# Mutating an antibody Fv against a head-tail adaptor protein

Target, the head-tail adaptor protein (residues carry no prefix): MRDPRKNPVPGDVLTRFGTTREVTATKQNDRGTVTNVVYRHPAVDLPETEATIASWRGWAKQDAMVVREGTA

Starting Fv (heavy chain H: and light chain L:, each numbered sequentially): VH: QVQLVQSGAEVKKPGSSVKVSCKASGYTFDDFFMHWVRQAPGQGLEWIGVILPEDGNTAYNQKFKGRATITADKSTSTAYMELSSLRSEDTAVYYCARVPDPYYYSKDNQGVWGQGTLVTVSS VL: QIQLTQSPSSLSASVGDRVTITCSASSSISNVYWYQQKPGKAPKAWIYKTDILASGVPSRFSGSGSGTDYTLTISSLQPEDFATYYCQQIQHTPATFGGGTKVEIK

Backbone model:
Amino acid sequence: MRDPRKNPVPGDVLTRFGTTREVTATKQNDRGTVTNVVYRHPAVDLPETEATIASWRGWAKQDAMVVREGTA
Amino acid sequence: QVQLVQSGAEVKKPGSSVKVSCKASGYTFDDFFMHWVRQAPGQGLEWIGVILPEDGNTAYNQKFKGRATITADKSTSTAYMELSSLRSEDTAVYYCARVPDPYYYSKDNQGVWGQGTLVTVSS
Amino acid sequence: QIQLTQSPSSLSASVGDRVTITCSASSSISNVYWYQQKPGKAPKAWIYKTDILASGVPSRFSGSGSGTDYTLTISSLQPEDFATYYCQQIQHTPATFGGGTKVEIK
């Protein structure tokens, strides 16, 4: 079973305390391993942000909750 | 116990700049959006912009394009709004506000406003 | 940009009256926020996420709506409810406020 906190895909929405992130894209290396996550804040219209997969996982393990899973 | 305390009133001349501070306490400053809003005398509320202190990402009302700069200092839990090239129509009370995230709510995600900072621009 | 139109701009009502304030958006939005402001004071968060009362807000207040049409209702107006009420959306940049509705007690 996929965990969006570890293995995000486009359309995943996670919330953590005062912020919510929606994954808009992922970037992969030549082997198809996700290296970067592009996300926006659906609650507040800010420019998209890009984080490394490590940075995403560090944020998410601090009690992020899955609001919605993407279908990508 | 969540509190936003703003810097004191300022009197400025046209063409100068002002930087208003907003010190947050009682919550994890980095995790919440901070909005800036102003209210001219006898008028309604006008949104200036927003920052997420975690990553410094900002958005601005295009009306203030090039004149407003919103920043945050995570080490002091303080947000700042600087407005340059001041005009008399910039005379207003400036507020900082924490606005709740609609996807997650609890007692810890309540909206809070600073007390306001009067900025008077006169020659 | 999303324009929020509040109606009425002002009203006068008696203690005990049911009061309804509307906030109409120029295009569909997911939620509105409501603020109460008394003269000389900072606005206070009043209702968030359309229908959730802020801490300490009396139960005579309620919010509802979806899409473009949102309301704040006071079921039995009290003297301490005289204030100006603003709606806000933050979903689309720039975030916008309604023009305010001033509520006066007869």

All structures and outcomes here are computed predictions, plausible but untested by experiment.

## Trial 1

Changing A to R at position H:59 and N to M at position H:109 gives a design inferior to the starting sequence by the score. Both original residues only graze the target. H:R59 adds a salt bridge to D45 and packs along D45 to P47, while H:M109 meets G18. These gains do not explain the result, and the starting design remains the parent sequence.

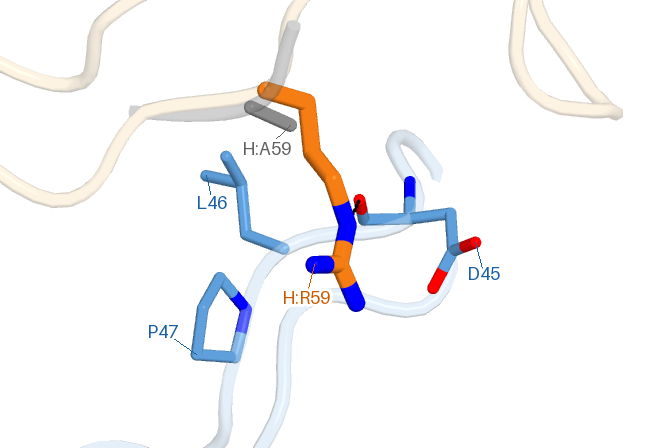
A to R at position H:59, with the old side chain in gray, the new one in orange and target residues D45, L46 and P47 in blue. Throughout, dashed lines are the polar contacts of just the one model drawn; the text goes by what most predictions agree on, which may be fewer bonds.

## Trial 2

With D to E at position H:31 and Y to L at position H:103, the variant is inferior by the score and is dropped. H:E31 preserves the salt bridge to R16 and reaches F17. H:L103 keeps the tyrosine's contacts with T20 and P42 but not A43, and neighbouring H:Y104 loses M65. Thinner packing by this loop, CDR-H3, may be the cost.

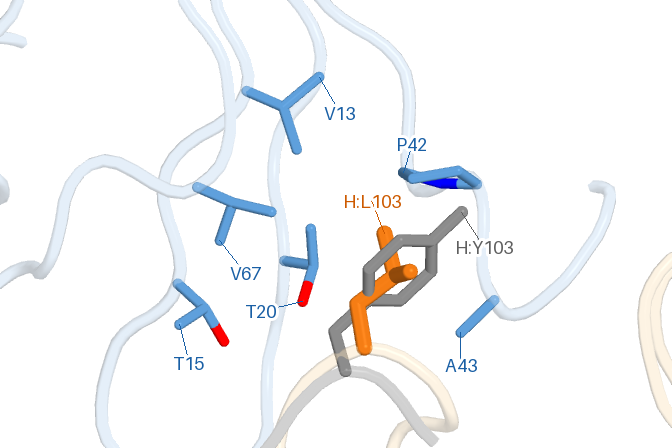
Y to L at position H:103, near target T20, P42 and A43.

## Trial 3

V to A at position H:50 and I to V at position L:90 are together inferior by the score, so the parent sequence stays. H:A50 no longer reaches V44, and L:V90 loses a marginal contact with D45. Shortening both side chains probably leaves the hydrophobic V44 less well covered.

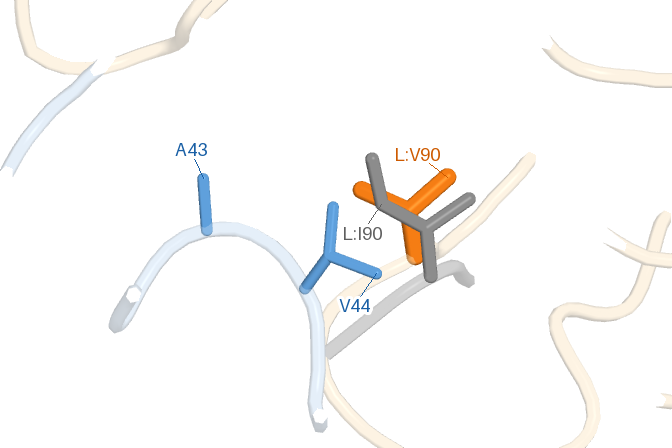
I to V at position L:90, beside target A43 and V44.

## Trial 4

This trial pairs Q to K at position L:91 with T to L at position L:93, and is superior by the score. Where glutamine only brushes A43 and D45, L:K91 packs against both, forms a salt bridge with D45 and hydrogen bonds to the P42 backbone. L:L93 trades hydrogen bonds to D45 for packing across V44, D45 and L46. Charge pairing and nonpolar cover seem to outweigh the lysine's closeness to the positive R40. Both CDR-L3 mutations join the parent sequence.

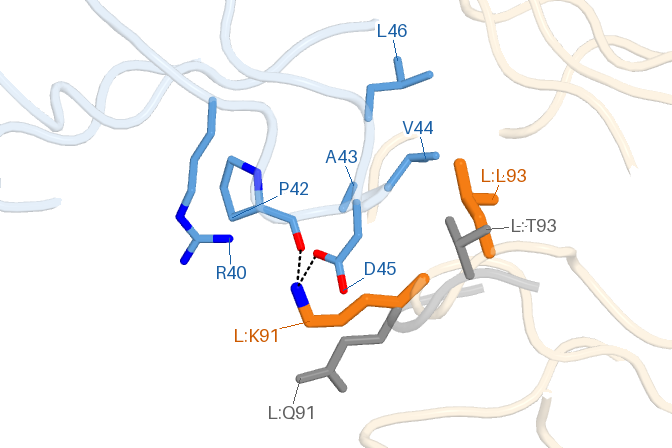
Q to K at position L:91 and T to L at position L:93, with target R40 and P42 to L46.

## Trial 5

Combining D to N at position H:55 with Y to L at position H:103 proves inferior by the score, and neither is kept. H:N55 loses the aspartate's hydrogen bond to Y39, and H:L103 retains P42 but loses T20. H:N57 also lets go of L46 and P47, so the damage may be spread over both loops.

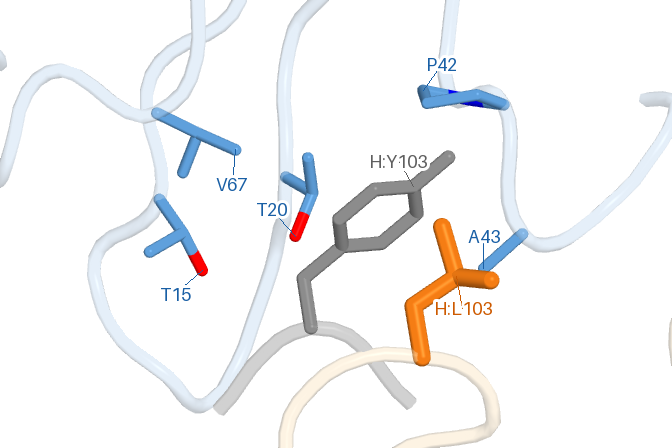
Y to L at position H:103, with target T15, T20 and P42.

## Trial 6

By the score, F to H at position H:33 plus I to L at position L:90 is inferior to the parent sequence, which stands. Phenylalanine spans T19, H41, V44 and L46, whereas the smaller, more polar histidine reaches only H41 and V44. L:L90 makes firmer contact with V44, apparently too little to compensate.

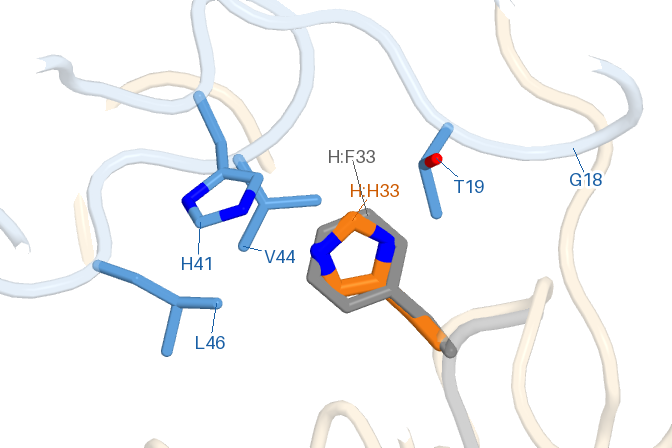
F to H at position H:33, facing target T19, H41, V44 and L46.

## Trial 7

F to Y at position H:32 and Y to P at position H:103 leave the design about level by the score. H:Y32 adds F17 to the existing G18 contact. H:P103 exchanges T20 and P42 for T15, and H:D101 loses its packing against G18 and T19. Gains and losses may cancel, and the parent sequence is unchanged.

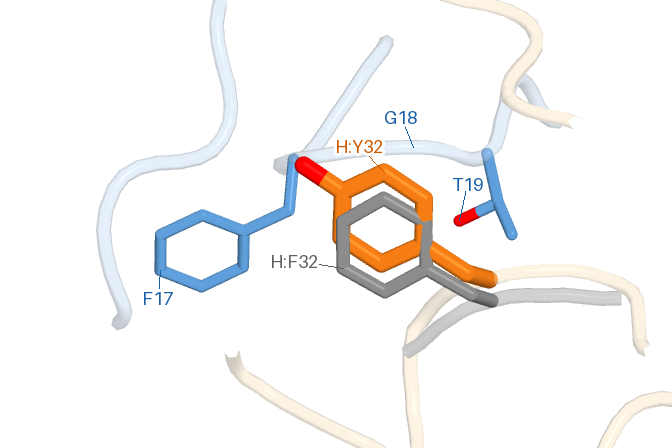
F to Y at position H:32, beside target F17, G18 and T19.

## Trial 8

A variant carrying D to E at position H:55 and D to N at position H:101 is superior by the score. The longer H:E55 keeps the hydrogen bond to Y39, adds one to H41 and reaches R21 for a salt bridge. H:N101 still bonds to the T20 side chain, and replaces a bond to the T20 backbone with bonds to T15 and the backbones of F17 and T19. Unlike aspartate, its amide can donate hydrogen bonds, which plausibly suits this turn. Either mutation could account for the gain, and both are carried forward.

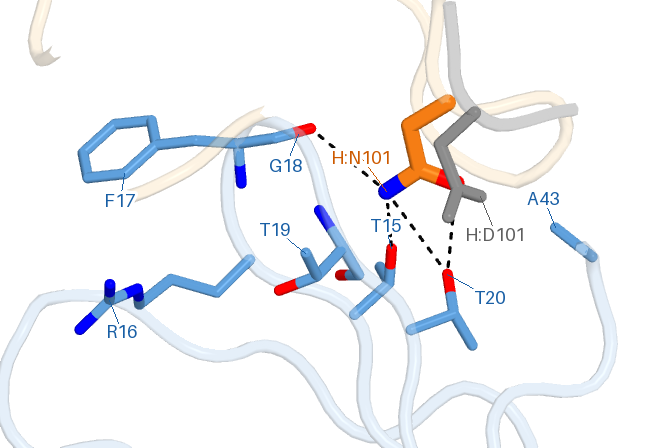
D to N at position H:101, with target T15 to T20.

## Trial 9

Mutating D to N at position H:31 and F to R at position H:32 makes the design inferior by the score, and both are discarded. The neutral H:N31 loses the salt bridge to R16 and a backbone hydrogen bond with T19. H:R32 lies against F17 and G18, as phenylalanine does in the parent sequence, but extra positive charge near R16 may be unwelcome.

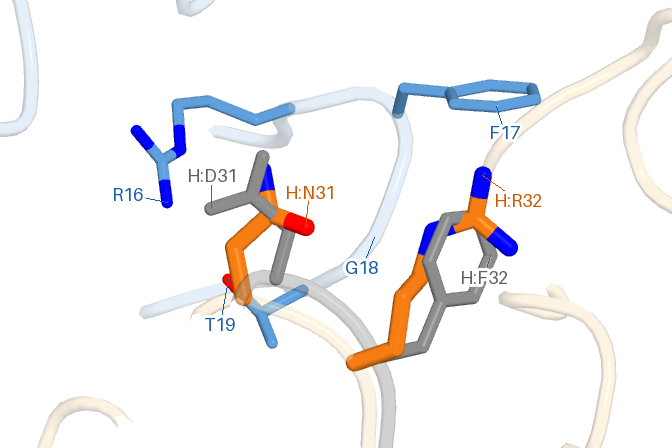
D to N at position H:31 and F to R at position H:32, with target R16 to T19.

## Trial 10

F to W at position H:32, together with T to I at position H:58, comes out superior by the score. H:W32 meets the same F17 and G18 with a broader ring, and adjacent H:D31 gains backbone hydrogen bonds to G18 and T19, although H:E54 loses a salt bridge to R16. H:I58, like the threonine, only skims L46. The contacts point toward the tryptophan, but it is not tested alone. The parent sequence takes both.

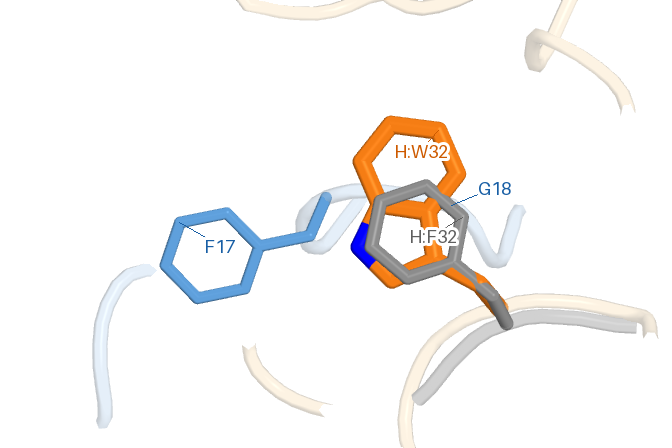
F to W at position H:32, against target F17 and G18.

## Trial 11

The pair W to L at position H:32 and L to F at position L:93 is far inferior by the score and is set aside. Each new side chain touches the same target residues as before, but H:D31 loses F17 and its backbone pairing with G18 and T19. The tryptophan may support that pairing, though the contacts do not fully explain so large a drop.

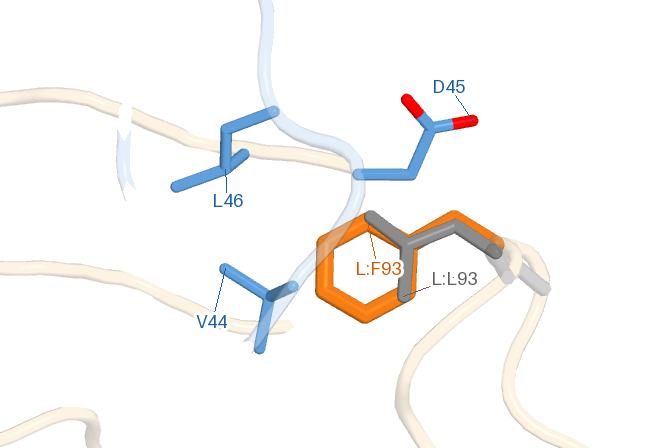
L to F at position L:93, beside target V44, D45 and L46.

## Trial 12

Here V to I at position H:50 accompanies L to P at position L:93, and the result is inferior by the score. H:I50 reaches V44, which valine misses in the parent sequence, while H:P93 keeps V44 and D45 but gives up L46. That loss, or proline's rigidity, may outweigh the added contacts. Neither mutation is retained.

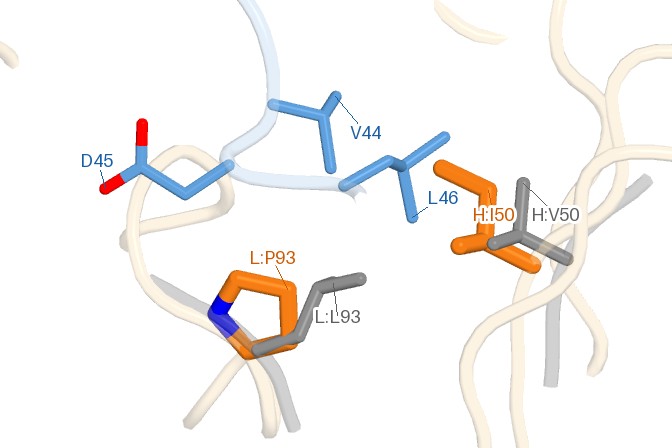
L to P at position L:93 and V to I at position H:50, with target V44, D45 and L46.

## Trial 13

Restoring two starting residues, W to F at position H:32 and N to D at position H:101, is inferior by the score, so the parent sequence holds. H:F32 still covers F17 and G18, but H:D31 loses its backbone bonds to G18 and T19. H:D101 bonds to T20 yet lacks the asparagine's link to the F17 backbone. This suggests that hydrogen bonding along the turn matters.

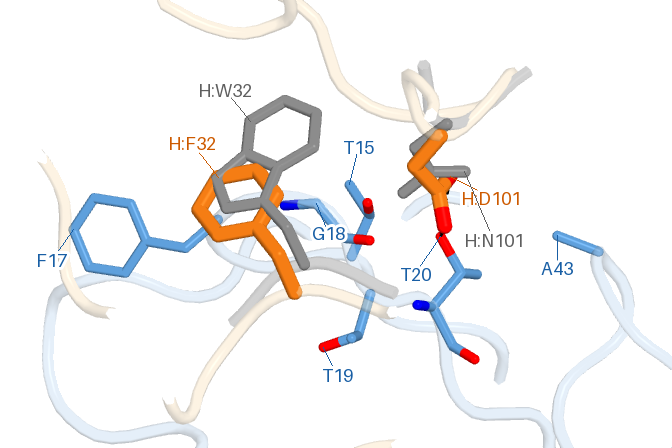
N to D at position H:101 and W to F at position H:32, with target F17 to T20.

## Trial 14

F to S at position H:33 and Y to T at position H:103 yield a variant that is inferior by the score and is not kept. The small H:S33 loses all of the ring's packing against H41, V44 and L46. H:T103 hydrogen bonds to T15 and T20 but leaves P42 and A43. The new polar contacts apparently cannot replace the lost aromatic surface.

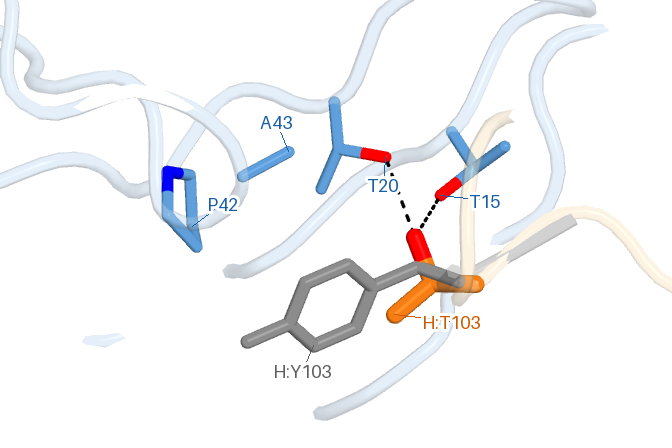
Y to T at position H:103, near target T15, T20, P42 and A43.

## Trial 15

With W to L at position H:32 and N to P at position H:101, the design is far inferior by the score, and the parent sequence stays. H:L32 still touches F17 and G18, but H:D31 loses its backbone bond with G18. H:P101 remains against G18 and, having no donor, forfeits the hydrogen bonds to F17 and T20. Both changes probably disturb the fit to the same turn.

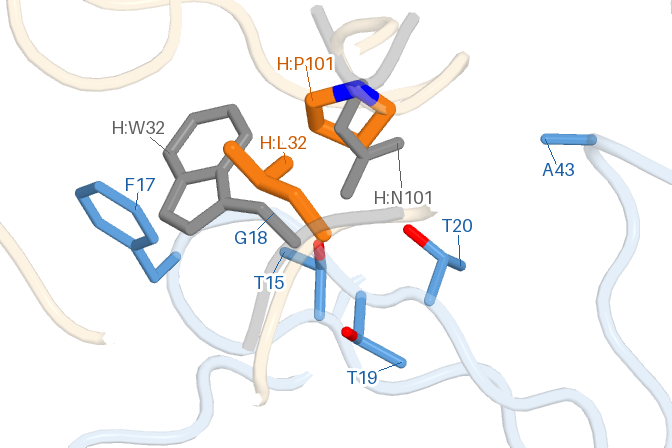
N to P at position H:101 and W to L at position H:32, with target F17 to T20.

## What the predictions favor

The best design comes from trial 10 and is far superior to the start by the score: VH: QVQLVQSGAEVKKPGSSVKVSCKASGYTFDDWFMHWVRQAPGQGLEWIGVILPEEGNIAYNQKFKGRATITADKSTSTAYMELSSLRSEDTAVYYCARVPNPYYYSKDNQGVWGQGTLVTVSS VL: QIQLTQSPSSLSASVGDRVTITCSASSSISNVYWYQQKPGKAPKAWIYKTDILASGVPSRFSGSGSGTDYTLTISSLQPEDFATYYCQQIKHLPATFGGGTKVEIK

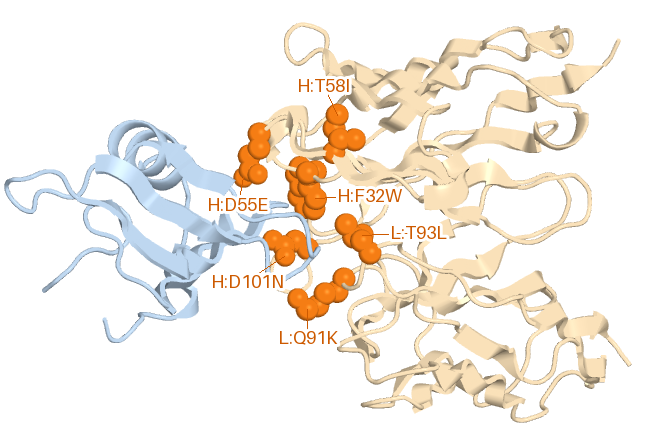
The final complex, with the target in pale blue, the binder in pale orange and side chains that differ from the start as orange spheres.

This design carries H:W32, H:E55, H:I58, H:N101, L:K91 and L:L93. The mutations arrive in pairs, so individual roles are inferred.

At the target's R16 to T20 turn, the predictions favor an acid at H:31, a large aromatic at H:32 and an amide donor at H:101, with H:Y104 against T15, F17 and M65. Acids at H:54 and H:55 pair with R21, and glutamate at H:55 also reaches Y39 and H41. Along H41 to L46, the favored partners are phenylalanine at H:33, lysine at L:91 opposite D45, and leucine at L:93.

The predictions disfavor designs that neutralize H:31 or H:55, put leucine or arginine at H:32, make H:33 smaller and polar, place proline at H:101, or use phenylalanine or proline at L:93. Tyrosine is a safe choice at H:103, although proline is tolerated alongside H:Y32. Extra contacts alone do not ensure better predicted binding.